The surface that this nanobody covered on its target, a DUF2267 domain-containing protein, was mostly helical. Nonpolar side chains lay there among polar and charged ones, and the adjoining loops added arginines, a methionine and a proline. All structures and binding outcomes described here were inferred by computation, and none was observed in an experiment.

Target sequence: MPHHGFYAKVCQGMPALIHQWLTHGRGDADRLALILAETARVAGLGDPGETPDGNTLSLWARGNGAEPPHWAVRTALFLLVQMPAKPVPDTDTEACAWAYCWLRNRDFHDRDAALAALPEHLREVMAPAITAAWNDRQGLRLV

Starting nanobody: EVQLVESGGGVVQPGGSLRLSCVASRIDFSKSMMAWYRQTPGNQRDWLATIMSEGFAYYADSVKGRFTVSRDNAKNTVYLQMNSLRPEDTALYYCRDLIRSYWGQGTLVTVSS

Folding the sequences together gives this model.
């Protein structure tokens, strides 16, 4: 079934999110894949199964390769928001992927709480995407 | 042969601070991913923070902003600086080598008036 609406933007942005981890993480692709898998396990961000190799991680980042699994994009965001380099999403579709993961990585009482919990450098750039992600999540629950 | 020994636990008042240490022996510390956990009675061990050999550290949401993990590779030691302590931080604190899955014996932190 093709993706549409907000989730289609999320899916379009997921490779860019993984690419941010490849760009800002320290180490070769194999080590960056190991860090993702181990972090997902300890932080409860999904089950990676076997640890992917660096080639798999690189394919996820290309956007025309294998679709990134949700555990990997959730974990990449969890790490990116803590990085000293303070990376930000480069495009609207990437920001949608960031917002989607942010709302899944924690429970928030309302939209304002979700925004306030972001690191300060992300609040302005993420505000439209957080609003869209919040409304999308509420709309699905009303059906 | 590999040993991880935590120390620095004790009794502290709410709002106080403690610094825990974990000394590793017989391990290639320079390539390790070292983590801190804590355990309250009747519960599983909760992951708190990880620090990679390169110095990049990351945290569980429950402790971010209050706890800081650091390492001194020359001393084979990882530290957990705990600030603004609360009664709910009372627990047995463990260090762990994530890759090799070795655990320390734990050091007790009690936060009470």
């Amino acid at each position: 079934m093709p993706h549409h609406g907000f989730y289609a933007k999320v899916c379009q942005g997921m490779p860019a999110l993984i690419h941010q981890w490849l760009t800002h993480g320290r180490g070769d692709a194999d080590r960056l894949a190991l860090i993702l898998a181990e972090t997902a396990r300890v932080a409860g961000l999904g089950d990676p199964g076997e640890t992917p190799d660096g080639n798999t991680l690189s394919l996820w980042a290309r956007g025309n390769g294998a679709e990134p699994p949700h555990w990997a994009v959730r974990t990449a965001l969890f790490l990116l928001v803590q990085m000293p380099a303070k990376p930000v999403p480069d495009t609207d579709t990437e920001a949608c992927a960031w917002a989607y993961c942010w709302l899944r990585n924690r429970d928030f009482h309302d939209r304002d709480a979700a925004l306030a919990a972001l690191p300060e450098h992300l609040r302005e750039v993420m505000a439209p995407a957080i609003t869209a992600a919040w409304n999308d999540r509420q709309g699905l629950r009303l059906v | 042969e590999v040993q991880l020994v935590e120390s620095g636990g004790g009794v502290v008042q709410p709002g106080g601070s403690l610094r825990l240490s974990c000394v590793a022996s017989r391990i290639d510390f320079s390539k390790s991913m070292m983590a801190w956990y804590r355990q309250t009675p009747g519960n599983q061990r909760d992951w708190l923070a990880t620090i990679m050999s390169e110095g990049f550290a990351y945290y569980a949401d429950s402790v971010k902003g209050r706890f800081t993990v650091s390492r001194d590779n020359a001393k084979n030691t990882v530290y957990l600086q705990m600030n603004s302590l609360r009664p709910e931080d009372t627990a047995l604190y463990y260090c762990r080598d994530l890759i090799r899955s070795y655990w320390g014996q734990g050091t007790l932190v009690t936060v009470s008036s």

Residues are numbered sequentially along each chain, without an antibody numbering scheme. In the starting model, much of the contact came from the binder's second complementarity-determining region, CDR2, through Met52, Glu54, Phe56, Tyr58 and Tyr59. Met33 of CDR1 rested on target Ile35. The framework also took part: Trp47 lay against target Val42, Ala43 and Phe78, Asp61 formed a salt bridge with target Arg106, and Lys64 touched target Gln82. Each mutant was made from the best design so far and compared with it.

Tyr58Met replaced a CDR2 tyrosine that lay against target Thr39, Leu79 and Gln82 and formed a hydrogen bond with Thr39. The mutant was expected to be a much weaker binder. It could not be placed reliably on the target, so its contacts were unknown. Methionine is nonpolar but flexible, and it probably could not reproduce the broad, rigid face of the ring. This mutant alone could not separate the loss of the ring from that of the hydroxyl.

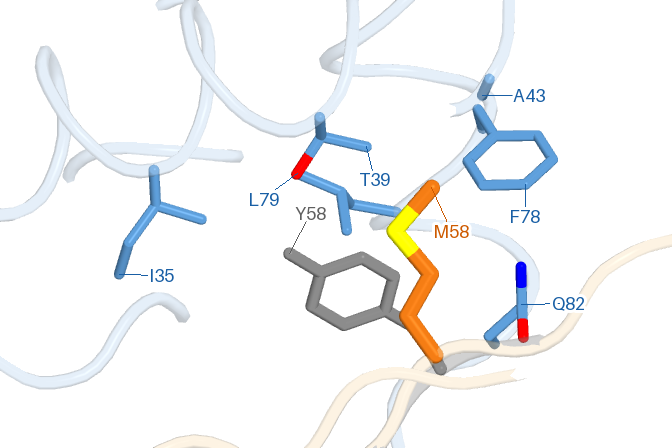
Tyr58Met laid onto the earlier pose, with the old side chain in gray, the new one in orange, and target residues including Thr39, Leu79 and Gln82 in blue. These views use one predicted model apiece and draw its polar contacts as dashes; the description keeps to bonds found in a majority of the models.

In CDR1, Ser32Ile put a branched nonpolar side chain in place of a serine that only grazed target Arg31. The replacement was expected to hurt. Ile32 found no lasting partner on the target, although binder Ile99 came into contact with target Glu38. A larger nonpolar group with nothing to cover may have been a poor exchange for a small polar one at the edge of the interface.

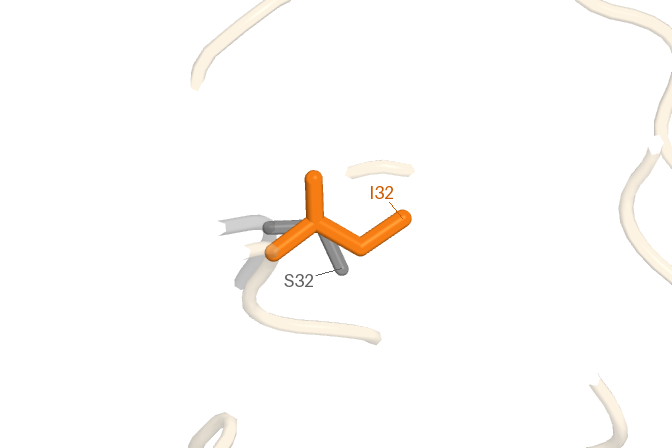
Ser32Ile on the binder, with no target residue near enough to be drawn.

Phe56Ile changed the CDR2 residue whose ring rested on a nonpolar patch formed by target Leu79, Met83 and Pro84. This was predicted to be severely damaging, and no dependable bound arrangement emerged. Isoleucine kept the nonpolar character but is shorter and branches close to the backbone, which suggested that reach and shape mattered on this patch.

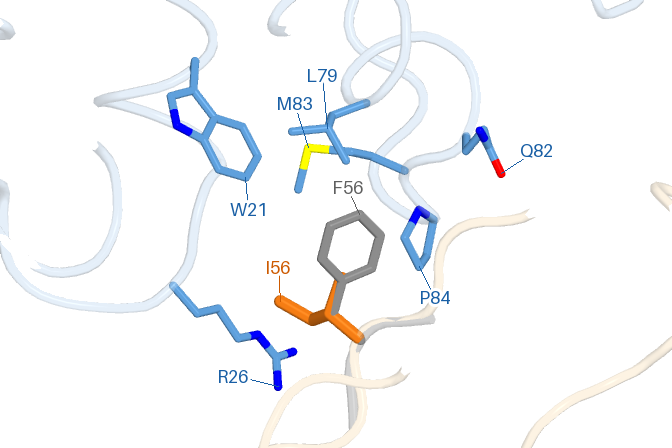
Phe56Ile superimposed on the earlier pose, near target Leu79, Met83 and Pro84.

In CDR3, Leu98His replaced a leucine that made only glancing contact with target Val42. The change was predicted to be neutral, and the starting design remained the best so far. His98 sat more fully against Val42, and binder Ile99 touched target Glu38. The added contact may have been offset by the cost of partly burying a polar ring.

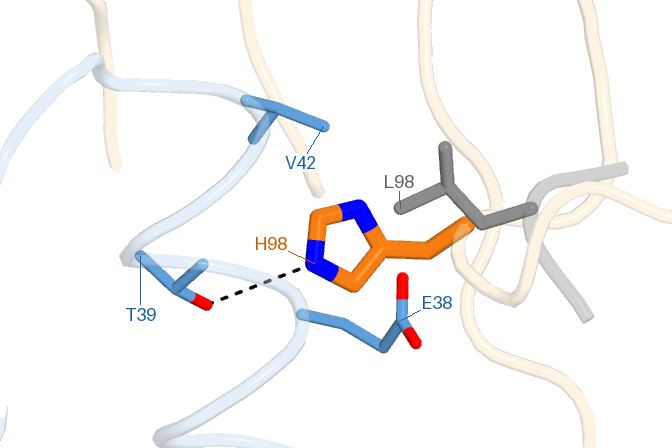
Leu98His beside target Glu38, Thr39 and Val42.

Tyr59His altered a CDR2 residue that bonded to target Gln82 through its backbone. A weaker binder was expected from this replacement. The backbone hydrogen bond survived, so the contacts did not explain the loss. One possibility was that the tyrosine side chain supported this stretch of the nanobody better than the smaller, more polar histidine did.

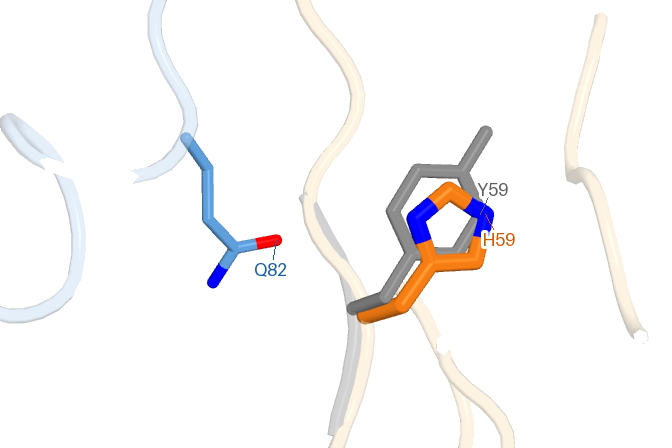
Tyr59His with target Gln82.

Phe56Pro exchanged the ring lying on target Leu79, Met83 and Pro84 for a small one tied into the backbone. It was predicted to be strongly deleterious, and the model gave no trustworthy placement of the binder. Proline probably could not reach across the patch, and its restricted backbone may also have distorted CDR2.

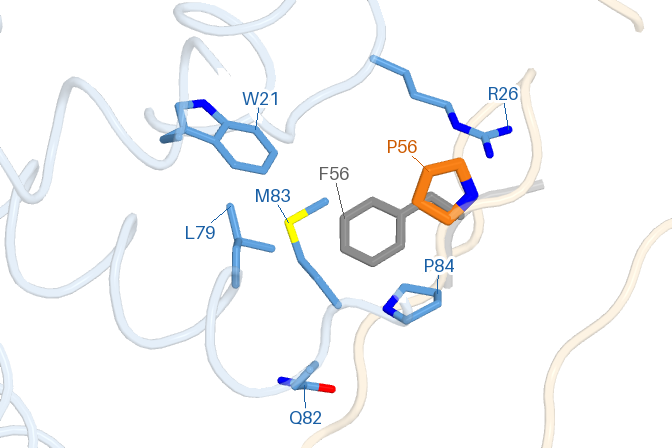
Phe56Pro laid onto the earlier pose, with target residues including Leu79, Met83 and Pro84.

With Tyr59Val, a short branched side chain went into the position whose backbone bonded to target Gln82. This was expected to hurt greatly, and the binding geometry became uncertain. A backbone hydrogen bond does not in itself require any particular side chain. That valine fared worse than histidine was consistent with an aromatic ring helping to hold the local structure of the binder.

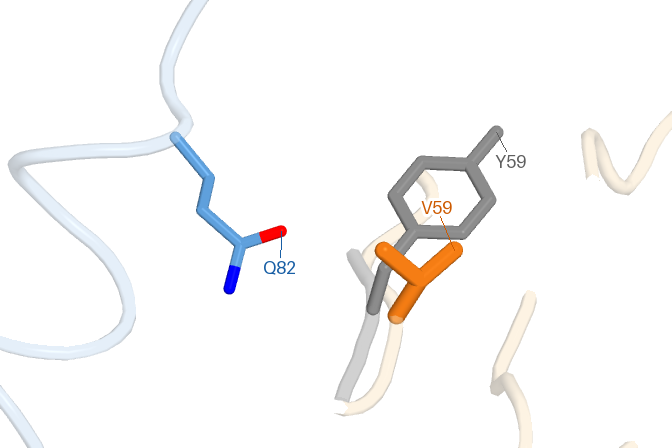
Tyr59Val near target Gln82.

Phe56Leu offered a different aliphatic side chain to target Leu79, Met83 and Pro84, the partners of the phenylalanine. The mutant was expected to be a far weaker binder and had no well-defined position on the target. Leucine branches at the same carbon as phenylalanine, so branching near the backbone was unlikely to be the whole trouble with isoleucine. All three substitutes lacked a large, flat aromatic surface.

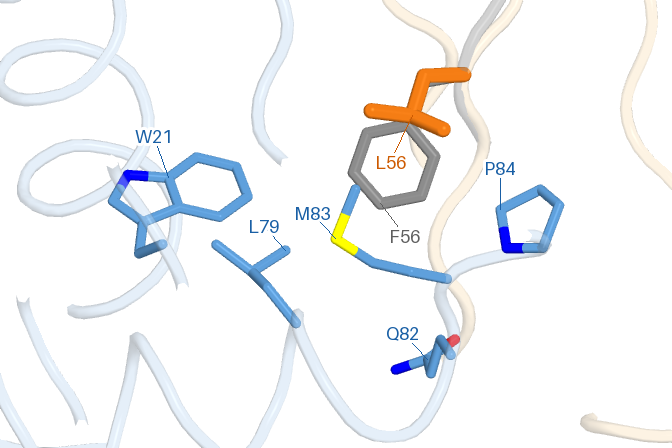
Phe56Leu superimposed on the earlier pose, among target Trp21, Leu79, Gln82, Met83 and Pro84.

Leu98Tyr placed a tyrosine where the CDR3 leucine had only brushed target Val42. It was predicted to be highly advantageous, and the mutant became the best design so far. Tyr98 lay against target Glu38 and Val42 and formed hydrogen bonds with both the backbone and the side chain of target Thr39. Nearby, binder Arg96 gained a salt bridge with Glu38. The likely reason was that tyrosine combined a ring that could cover the helix with a hydroxyl held far enough out to reach Thr39, which neither leucine nor histidine could offer.

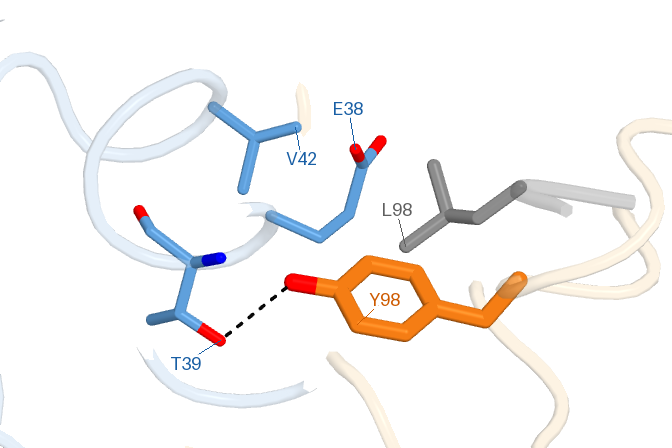
Leu98Tyr beside target Glu38, Thr39 and Val42.

With Tyr98 carried forward, Met52Leu changed a CDR2 residue in contact with target Ile35. The replacement was expected to help and was kept. Leu52 still rested on Ile35, while its neighbor Ser53 gained a hydrogen bond to target Arg31. Leucine has fewer rotatable bonds than methionine, so it may have made the same nonpolar contact with less loss of freedom, and perhaps settled the loop in a position that suited Ser53.

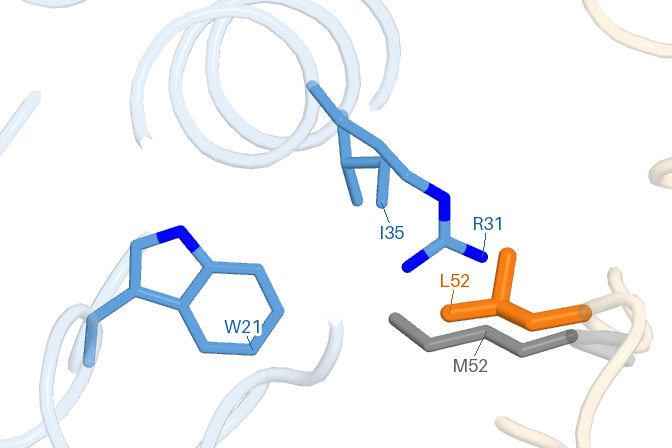
Met52Leu with target Trp21, Arg31 and Ile35.

Glu54Val, made in the design carrying Leu52 and Tyr98, removed a CDR2 glutamate that formed a salt bridge with target Arg31 and leaned on target Arg26. The effect was predicted to be very damaging. Val54 scarcely reached Arg26, and the salt bridge was gone. A short nonpolar side chain was presumably a poor match for a site flanked by two positive charges.

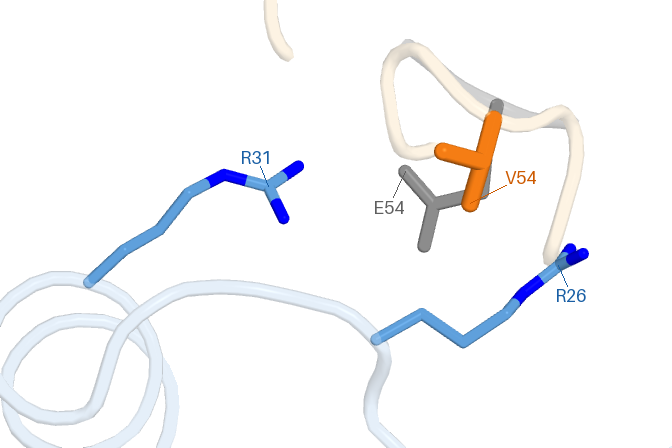
Glu54Val with target Arg26 and Arg31.

Glu54Ala cut the same glutamate, the partner of target Arg26 and Arg31, back to a methyl group. This mutant was also expected to be a much weaker binder, and no reliable complex was obtained. Since alanine is small and unbranched, crowding by valine was unlikely to account for the earlier result. Loss of the negative charge and of the reach to the arginines fitted both.

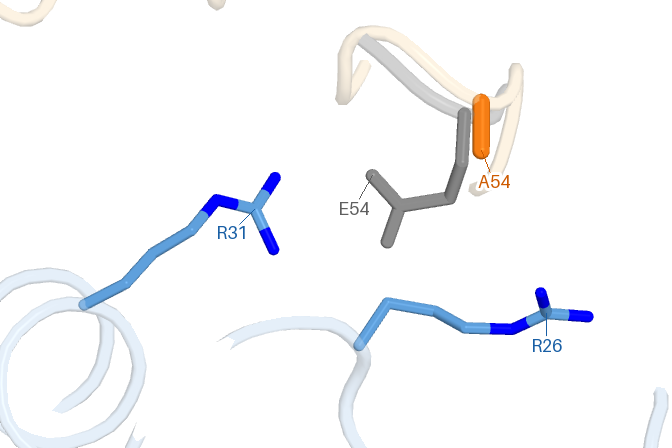
Glu54Ala laid onto the earlier pose, with target Arg26 and Arg31.

Phe56Ile was then made in the Met52Leu/Leu98Tyr background, where the ring touched target Gln82 as well as Leu79, Met83 and Pro84. It was again predicted to be strongly deleterious. This time the binder could be placed, and Ile56 kept Met83 and Pro84 but lost Leu79 and Gln82. The shorter side chain seemed able to cover the loop side of the patch without spanning across to the helix.

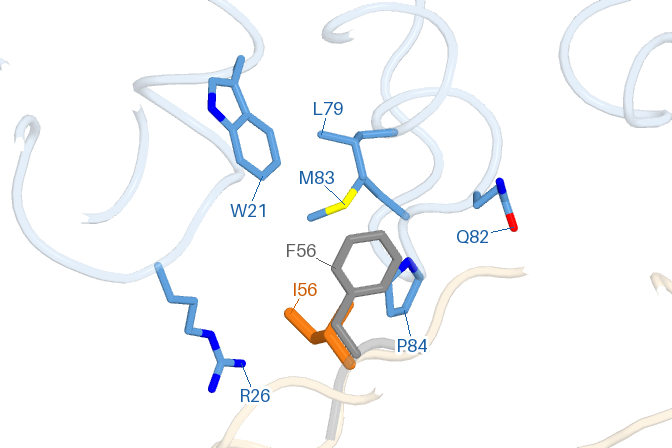
Phe56Ile among target residues including Leu79, Gln82, Met83 and Pro84.

Tyr58Phe removed just the hydroxyl from the tyrosine that hydrogen-bonded to target Thr39 and lay against Thr39, Leu79 and Gln82. The replacement was predicted to be beneficial, and it joined Leu52 and Tyr98 in the best design so far. Phe58 lost the hydrogen bond but kept the same neighbors, and binder Met33 gained contact with target Arg31. The ring therefore appeared to be what methionine had lacked. A buried hydroxyl must repay the cost of leaving water, and with Tyr98 also bonding to Thr39, this one may not have done so. The replacement was not tried without Tyr98.

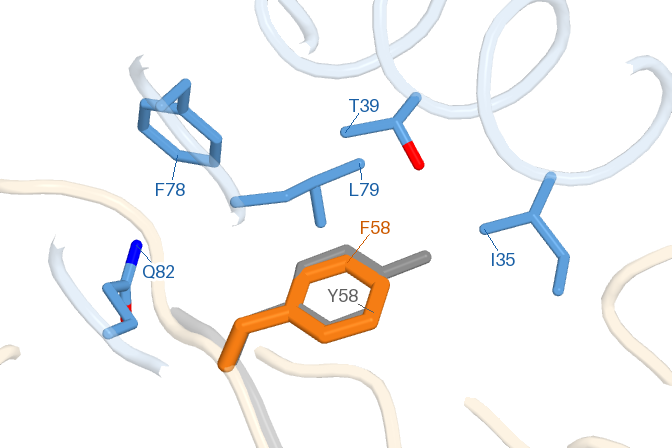
Tyr58Phe with target Ile35, Thr39, Phe78, Leu79 and Gln82.

In the design that now carried Phe58, Phe56Ile replaced a ring that contacted target Trp21 along with Leu79, Gln82, Met83 and Pro84. It was expected to hurt, though less severely than in the earlier backgrounds. Ile56 held on to Met83 and Pro84 and picked up target Arg26, but lost Trp21, Leu79 and Gln82. The rest of the interface may have cushioned the change without making up for the missing ring.

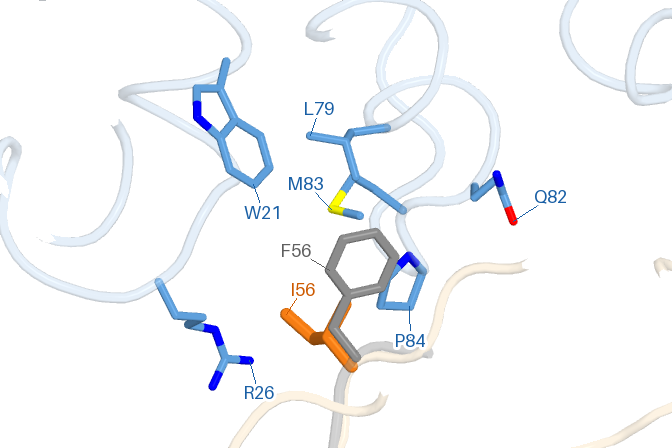
Phe56Ile with target Trp21, Arg26, Leu79, Gln82, Met83 and Pro84.

Phe58Ser put a small polar residue in place of the ring lying against target Thr39, Leu79 and Gln82. A far weaker binder was expected, and the mutant had no credible bound position. Serine probably left empty the space that the ring had filled. Like the methionine result, this pointed to a need for an aromatic side chain at position 58.

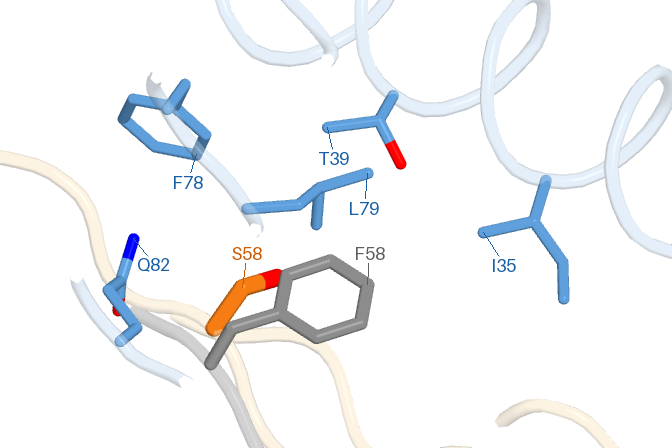
Phe58Ser superimposed on the earlier pose, near target Thr39, Leu79 and Gln82.

The best design overall was Met52Leu/Tyr58Phe/Leu98Tyr. It was expected to be a much stronger binder than the starting nanobody, and its interface was predicted with confidence.

Final sequence: EVQLVESGGGVVQPGGSLRLSCVASRIDFSKSMMAWYRQTPGNQRDWLATILSEGFAFYADSVKGRFTVSRDNAKNTVYLQMNSLRPEDTALYYCRDYIRSYWGQGTLVTVSS

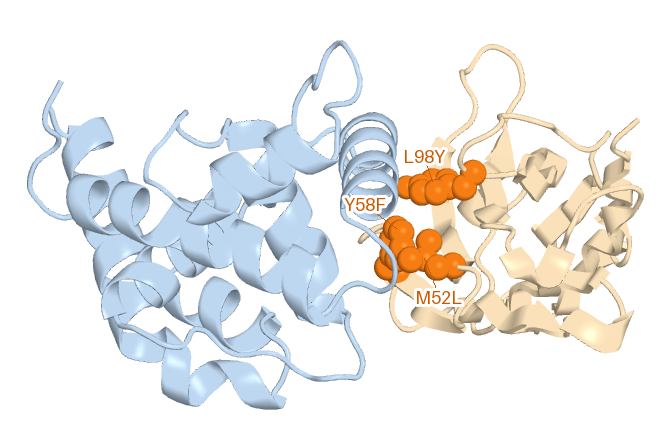
The whole final complex, with the target in pale blue, the binder in pale orange, and the side chains introduced by Met52Leu/Tyr58Phe/Leu98Tyr as orange spheres.

Against this target, the predictions favored aromatic side chains at three binder positions. Phenylalanine at 56 spanned the patch of target Trp21, Leu79, Gln82, Met83 and Pro84. Phenylalanine at 58 covered target Thr39, Leu79 and Gln82, and did better without a hydroxyl, at least when Tyr98 was present. Tyrosine at 98 lay on target Glu38 and Val42 while bonding to Thr39. Around these, the predictions favored leucine over methionine at 52 against target Ile35, glutamate at 54 facing target Arg26 and Arg31, and tyrosine at 59, even though its hydrogen bond came from the backbone. Binder Met33, Trp47, Asp61 and Arg96 also made nonpolar contacts or salt bridges in the final model, but they were never varied, so their importance remained untested.

The predictions argued against replacing the rings at 56 and 58 with nonaromatic side chains, even nonpolar ones, and against short uncharged residues at 54. They also disfavored smaller side chains at 59 and added nonpolar bulk at 32, where it found nothing on the target to cover.